# Mutating a nanobody against a lipocalin-like protein

The target is a lipocalin-like domain-containing protein from Opitutaceae.

Target sequence: MNEFGRQLQGTWALVRAELGGQPMPPEAAARVEIQFDAQGGYCVRFAGEITDAGRFTLTACAEGCDSPLQIALWGEIGTNTQRKLPGIVQLRGDRLRLCLALEGDAAPSEFSSKAGTAHYLVTYRRGTH

Starting nanobody: QVKLEESGGGLVQAGGSLRLSCAASGRISSNNPMGWFRQTPGKERELVAAIFLSSDSTHYADSVKGRFTISRDNAKSTVYLQMNSLKPEDTAVYYCAAMVGFADFQYWGPGTQVTVSS

All structures and binding effects described here are computed predictions, not experimental findings.

## 1. Alanine 103 to tyrosine

Mutating binder alanine 103 to tyrosine gives a far weaker predicted binder than the starting design, which remains the reference until a variant surpasses it. This CDR3 alanine only grazes the target. Tyrosine packs against target Val44, Asp52, Leu100 and Tyr120, while binder Phe102 loses Val44 and Asp52, suggesting that the neighbouring rings compete for space.

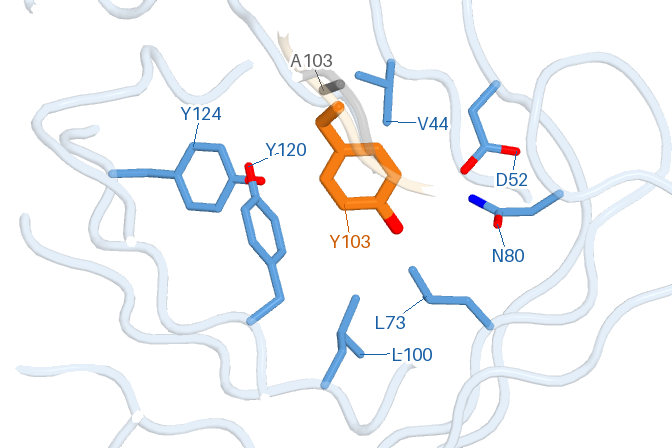
Alanine 103 (gray) to tyrosine (orange), with target residues including Val44, Asp52 and Tyr120 in blue. Each close-up shows one of several predicted models, with close polar atoms joined by dashes; the text counts only contacts that most of the models share.

## 2. Asparagine 31 and phenylalanine 52 to aspartate, phenylalanine 105 to tyrosine

By the model's reckoning, this triple mutant binds far more weakly than the reference. It cannot be placed reliably, so its contacts are unknown. Both original phenylalanines lie against target Phe46, an aromatic surface that probably disfavours added polarity, although no single mutation can be blamed.

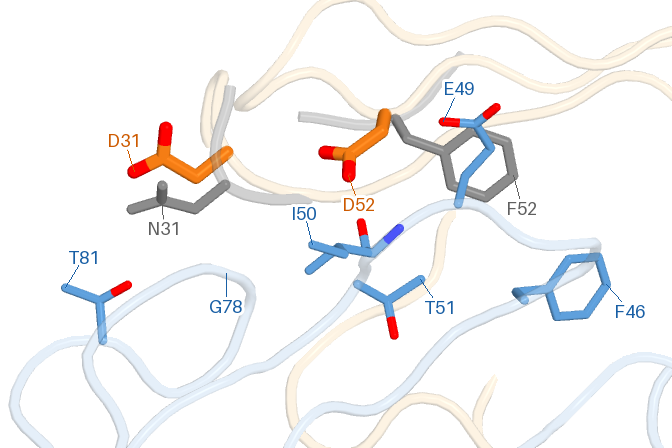
Phenylalanine 52 and asparagine 31 to aspartate, overlaid on the reference pose near target Phe46, Glu49 and Gly78.

## 3. Methionine 99 to glutamine

Methionine 99 to glutamine counts as a large loss in predicted binding. The CDR3 methionine touches target Phe46 and Thr51, whereas glutamine keeps only Thr51. Backbone hydrogen bonds from binder Asn31 and Phe102 also disappear. A polar amide is probably a poorer partner for the target's ring than methionine's nonpolar chain.

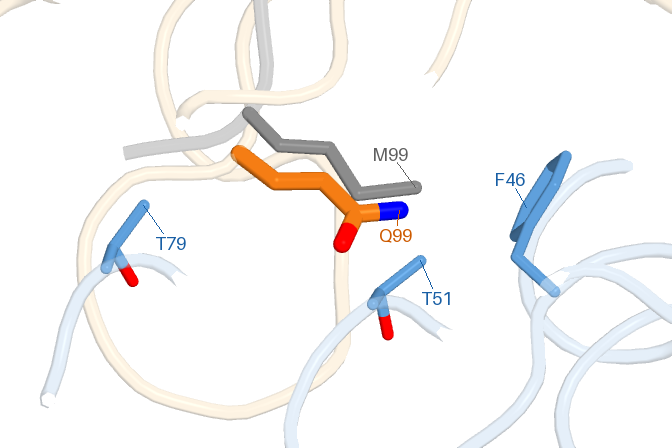
Methionine 99 to glutamine, with target Phe46, Thr51 and Thr79.

## 4. Asparagine 31 to serine, glycine 101 to valine, aspartate 104 to alanine

In the prediction, this combination looks like a step backward. In CDR1, Ser31 loses the backbone hydrogen bond to target Thr79. In CDR3, Val101 trades its own bond to Thr79 for packing on target Thr79 and Leu102, and Ala104 gives up target Met24. New backbone bonds nearby apparently fail to compensate.

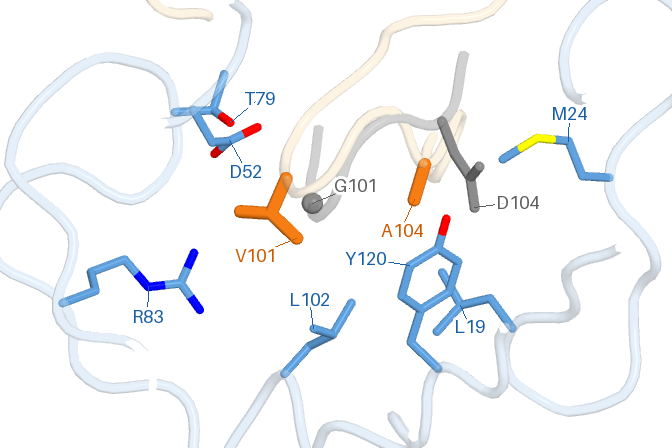
Glycine 101 to valine and aspartate 104 to alanine, with target Met24, Thr79 and Tyr120.

## 5. Phenylalanine 102 to histidine

Built from the reference, the phenylalanine 102 to histidine variant is the weaker predicted binder. The CDR3 phenylalanine occupies a largely hydrophobic pocket lined by target Val44, Asp52, Leu73, Leu100, Leu102 and Tyr120. Histidine hydrogen-bonds to target Asp52 and Tyr124 but packs only against Leu100 and Tyr120. The polar bonds seem not to repay the lost packing.

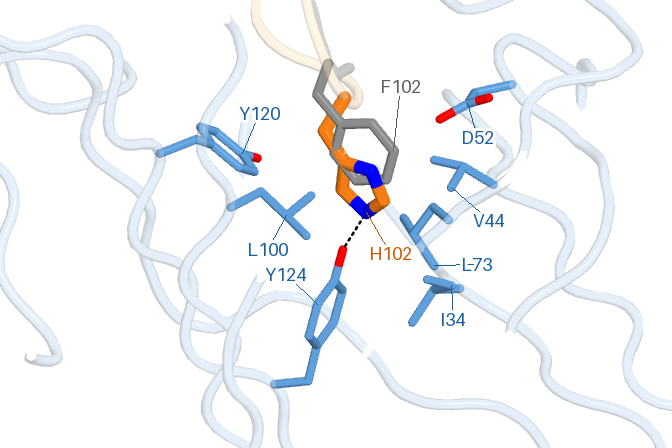
Phenylalanine 102 to histidine, with target Val44, Asp52, Leu73 and Tyr124.

## 6. Glycine 101 to asparagine

Set against the reference, glycine 101 to asparagine is predicted to weaken binding. Asparagine bonds to target Asn80 and touches target Leu102, but the backbone bonds from binder positions 101 and 31 to target Thr79 are lost. A side chain here may disturb the seating of adjacent loops.

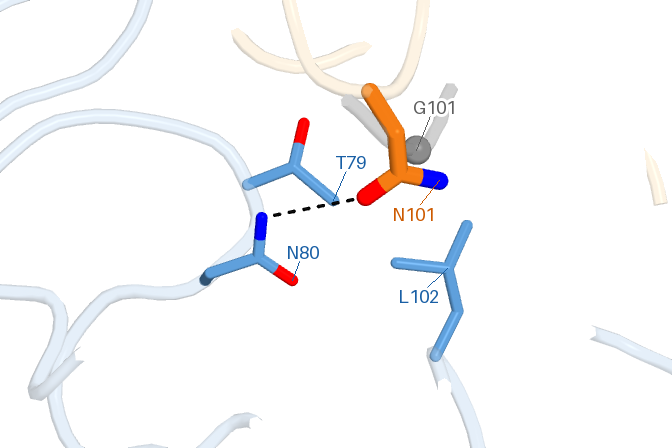
Glycine 101 to asparagine, with target Thr79, Asn80 and Leu102.

## 7. Asparagine 31, phenylalanine 102 and alanine 103 to glycine

As a variant of the reference, the triple glycine design is a weaker predicted binder. Binder Gly102 makes a backbone bond to target Tyr124 but has no side chain to fill the pocket, while Gly31 and Gly103 scarcely reach the target. Lost packing and added flexibility may both contribute.

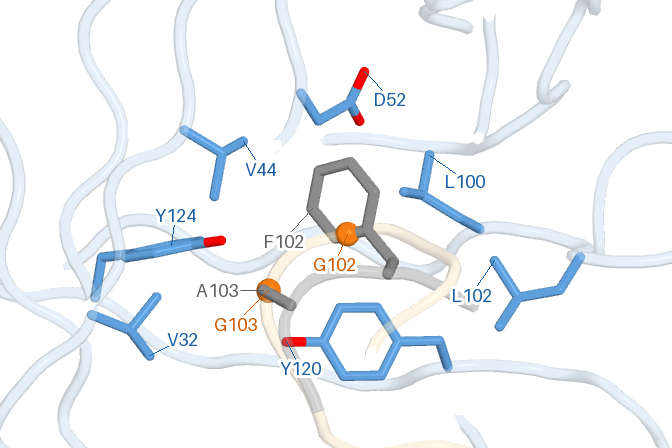
Phenylalanine 102 and alanine 103 to glycine, with target Val44, Tyr120 and Tyr124.

## 8. Methionine 99 to tyrosine

The model rates methionine 99 to tyrosine far below the reference. Like glutamine, tyrosine retains target Thr51 but loses Phe46, and binder Asn31 again loses its backbone bond to target Thr79. The site appears to suit a flexible, nonpolar side chain.

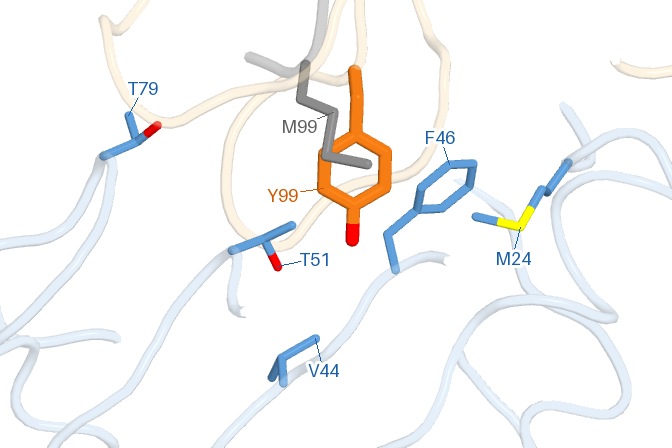
Methionine 99 to tyrosine, with target Phe46, Thr51 and Thr79.

## 9. Asparagine 31 to serine

Alone, asparagine 31 to serine amounts to a large predicted loss. Serine stays against target Gly78 but lacks the backbone bond to Thr79, and binder Leu53 in CDR2 loses target Ile50, Thr51 and Gly78. Asparagine may help position both loops. The contacts do not explain why design 4, which includes this mutation, suffers less.

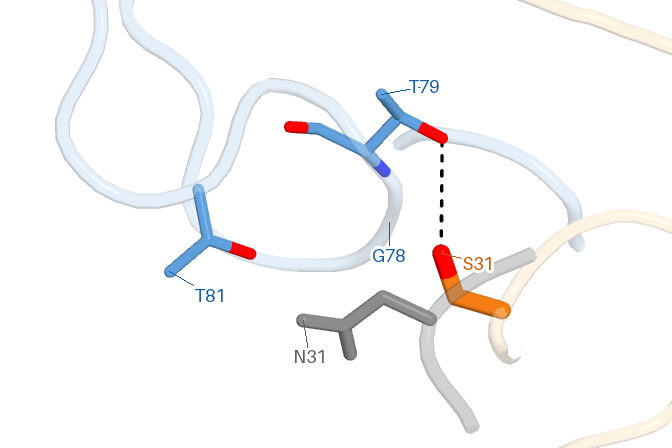
Asparagine 31 to serine, with target Gly78, Thr79 and Thr81.

## 10. Phenylalanine 102 to aspartate, phenylalanine 105 to glutamine, glutamine 106 to phenylalanine

These CDR3 mutations look like a major setback for predicted binding, and no dependable binding geometry emerges. In the reference, the three positions meet the hydrophobic pocket, target Phe46 and target Leu19, respectively. Replacing both packed rings with polar groups is a plausible cause, though the effects cannot be separated.

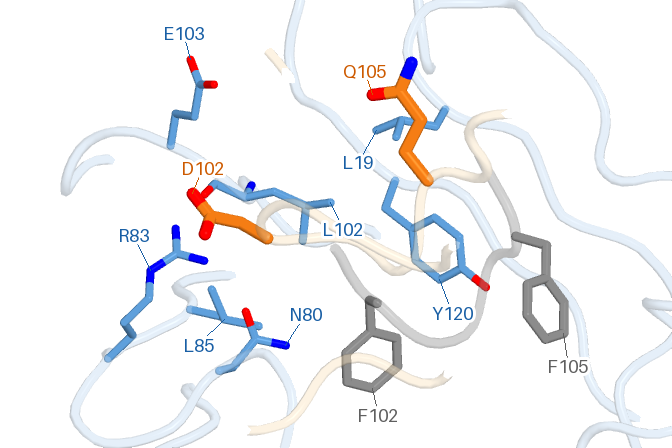
Phenylalanine 102 to aspartate and phenylalanine 105 to glutamine, overlaid on the reference pose near target Leu19, Leu102 and Tyr120.

## 11. Phenylalanine 102 to leucine

Derived from the reference, the phenylalanine 102 to leucine variant is the stronger predicted binder. Leucine keeps target Val44, Leu73, Leu100 and Tyr120, including the backbone bond to Tyr120, while leaving target Asp52 and Leu102. Binder Asn31 and Gly101 gain backbone bonds to target Thr79 and Asn80, respectively. A smaller hydrophobic residue may let the loop settle better. This design becomes the reference.

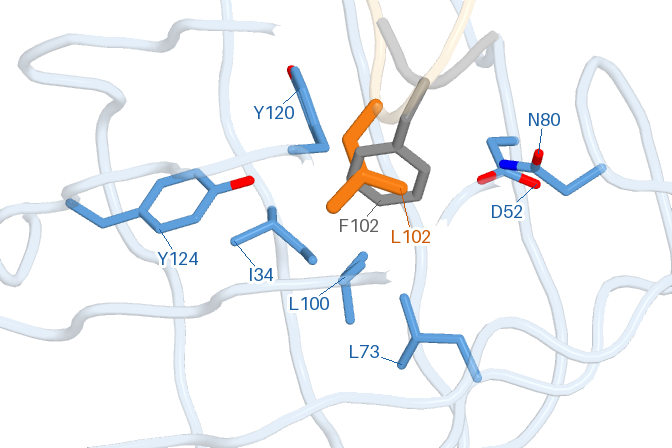
Phenylalanine 102 to leucine, with target Leu73, Leu100 and Tyr120.

## 12. Proline 33 to leucine

Compared with the new reference, the proline 33 to leucine variant is predicted to bind far more weakly. This CDR1 position shifts from target Thr51 to Phe46, and binder Asn31 loses its bonds to target Thr79. Proline's rigidity probably holds the loop in a favourable shape.

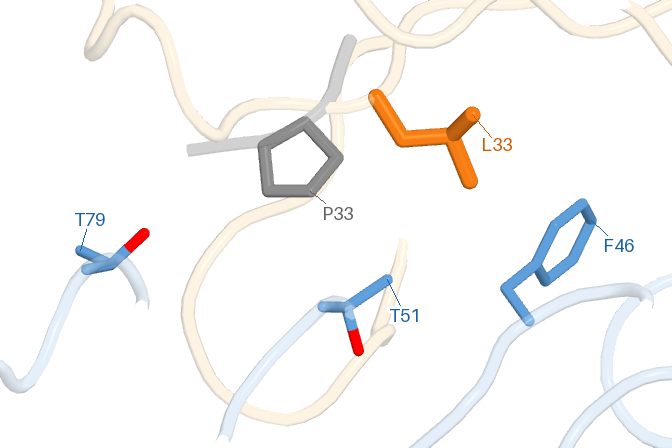
Proline 33 to leucine, with target Phe46, Thr51 and Thr79.

## 13. Alanine 103 to aspartate, aspartate 104 to histidine, phenylalanine 105 to leucine

This CDR3 variant of the reference is a stronger predicted binder. Asp103 keeps alanine's packing on target Val32, Phe46 and Thr51, adds Val44 and hydrogen-bonds to Thr51. His104 retains target Met24 and Tyr120, extends to Ala17, Glu18 and Leu19, and exchanges a hydrogen bond to Tyr120 for one to the Gln22 backbone. Position 105 moves from target Phe46 to Met24 and Pro25.

Broader coverage of the target's 17–25 segment may explain the gain, but the credit belongs to the set. All three mutations join binder Leu102 in the reference.

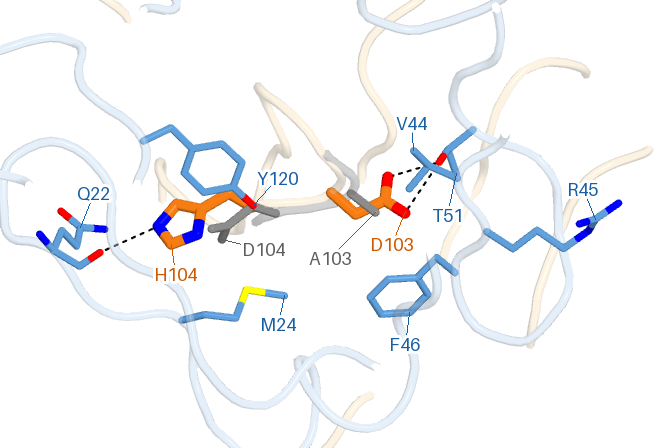
Aspartate 104 to histidine and alanine 103 to aspartate, with target Gln22, Met24, Val44 and Thr51.

## 14. Serine 57 to tryptophan

By the model's estimate, serine 57 to tryptophan makes a far weaker binder than the reference. Both residues hydrogen-bond to target Glu49 from CDR2, so that contact does not explain the result. Binder His59 loses its bond to target Arg31, and framework Phe37 loses target Ala28, suggesting that the bulk unsettles the wider interface.

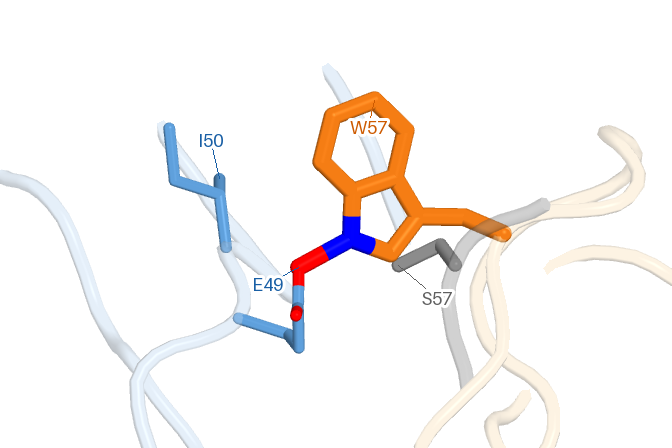
Serine 57 to tryptophan, with target Glu49 and Ile50.

## 15. Serine 57 to leucine

Serine 57 to leucine registers as a large loss in predicted binding. Lacking a hydroxyl, leucine forfeits the bond to target Glu49 and merely brushes Ile50, while binder Asn31 and Pro33 also lose contacts. With design 14, this suggests a need for a residue both small and polar.

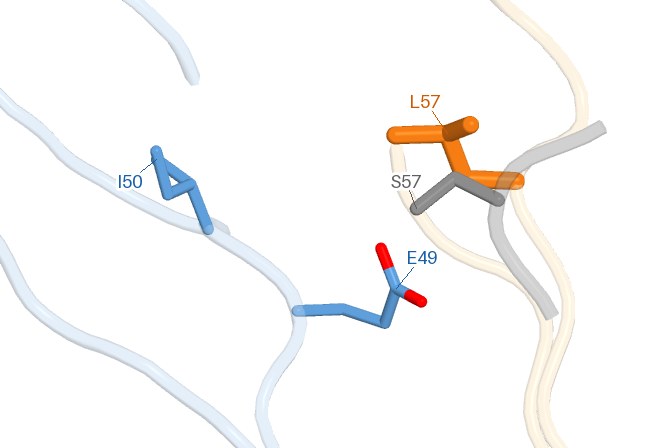
Serine 57 to leucine, with target Glu49 and Ile50.

## 16. Leucine 53 to glycine, leucine 102 to threonine, aspartate 103 to isoleucine

As modelled, this combination looks like a long step backward, and the binder shifts on the target. Gly53 loses leucine's hold on target Ile50, Thr51 and Gly78. Thr102 bonds to target Asp52 but leaves Val44, Leu73 and Tyr120, and Ile103 lacks the bond to target Thr51. Any of these changes could contribute.

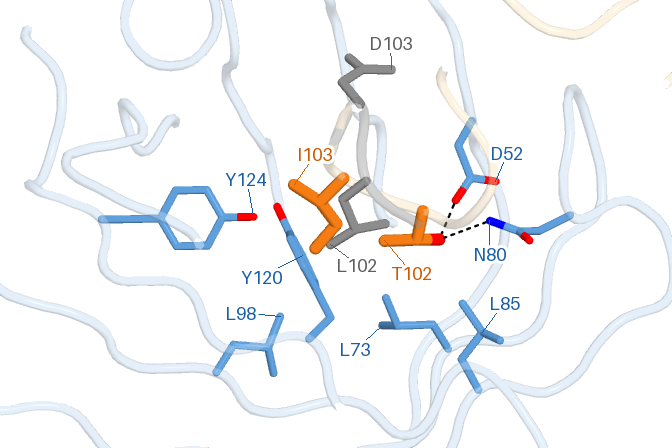
Leucine 102 to threonine and aspartate 103 to isoleucine, with target Asp52, Leu73 and Tyr120.

## 17. Leucine 102 to aspartate

Made from the reference, the leucine 102 to aspartate variant is by far the weaker predicted binder. The backbone bond to target Tyr120 survives, but packing on Val44 and Leu73 is lost, and the new carboxylate lies near target Asp52. Repulsion and the cost of burying charge are likely causes.

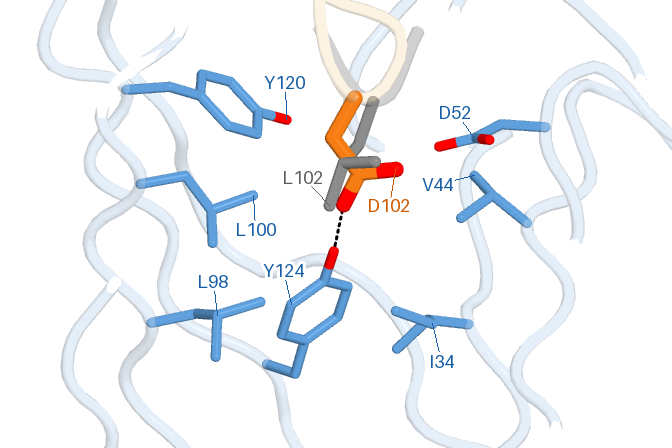
Leucine 102 to aspartate, with target Val44, Asp52 and Tyr120.

## 18. Phenylalanine 52 and glycine 101 to tryptophan, leucine 102 to phenylalanine

Against the reference, this design is expected to bind far more weakly. Its placement is too uncertain to assign contacts. All three residues grow, so crowding is plausible around target Phe46, Asn80 and the pocket, which the original residues contact.

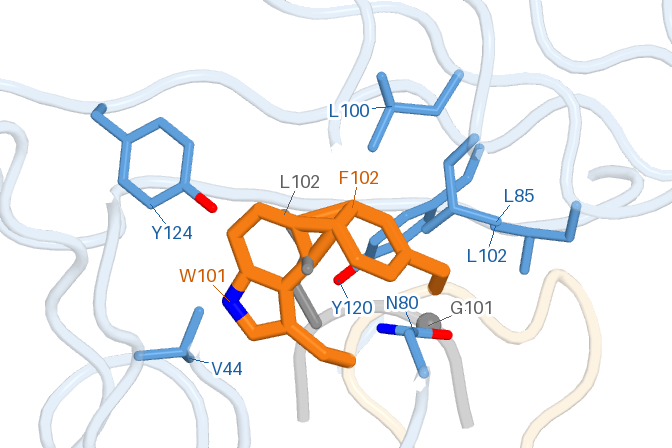
Leucine 102 to phenylalanine and glycine 101 to tryptophan, overlaid on the reference pose near target Asn80, Leu100 and Tyr120.

## The final design and the target's preferences

Design 13 is the best overall, with far stronger predicted binding than the start. It carries phenylalanine 102 to leucine, alanine 103 to aspartate, aspartate 104 to histidine and phenylalanine 105 to leucine.

Final sequence: QVKLEESGGGLVQAGGSLRLSCAASGRISSNNPMGWFRQTPGKERELVAAIFLSSDSTHYADSVKGRFTISRDNAKSTVYLQMNSLKPEDTAVYYCAAMVGLDHLQYWGPGTQVTVSS

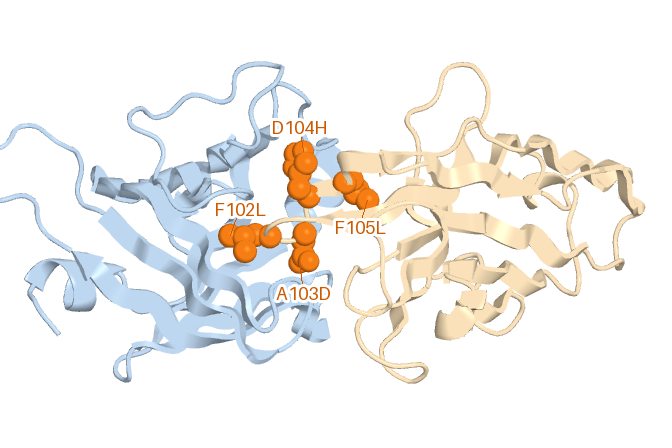
The final complex, with the target in pale blue, the binder in pale orange and the mutated side chains as orange spheres.

The predictions favour a medium-sized hydrophobic residue at binder position 102, seated among target Val44, Leu73, Leu100 and Tyr120. Leucine outperforms phenylalanine there, while histidine and especially aspartate fare poorly. Binder Asp103, His104 and Leu105 are favoured as a group, combining a hydrogen bond to target Thr51 with wider packing around target Met24.

Elsewhere, the predictions favour keeping the binder's flexible, nonpolar Met99 against target Phe46 and its small, polar Ser57 beside target Glu49. They also favour Asn31, rigid Pro33 and minimal Gly101, which appear to support backbone bonds to target Thr79 and Asn80. Binder Phe52 and Leu53 supply hydrophobic packing, although neither is tested alone. The changes to avoid are bulk at 57, an aromatic ring at 99 or 103, negative charge at 102, and mutations that gain a local contact at the expense of neighbouring loops.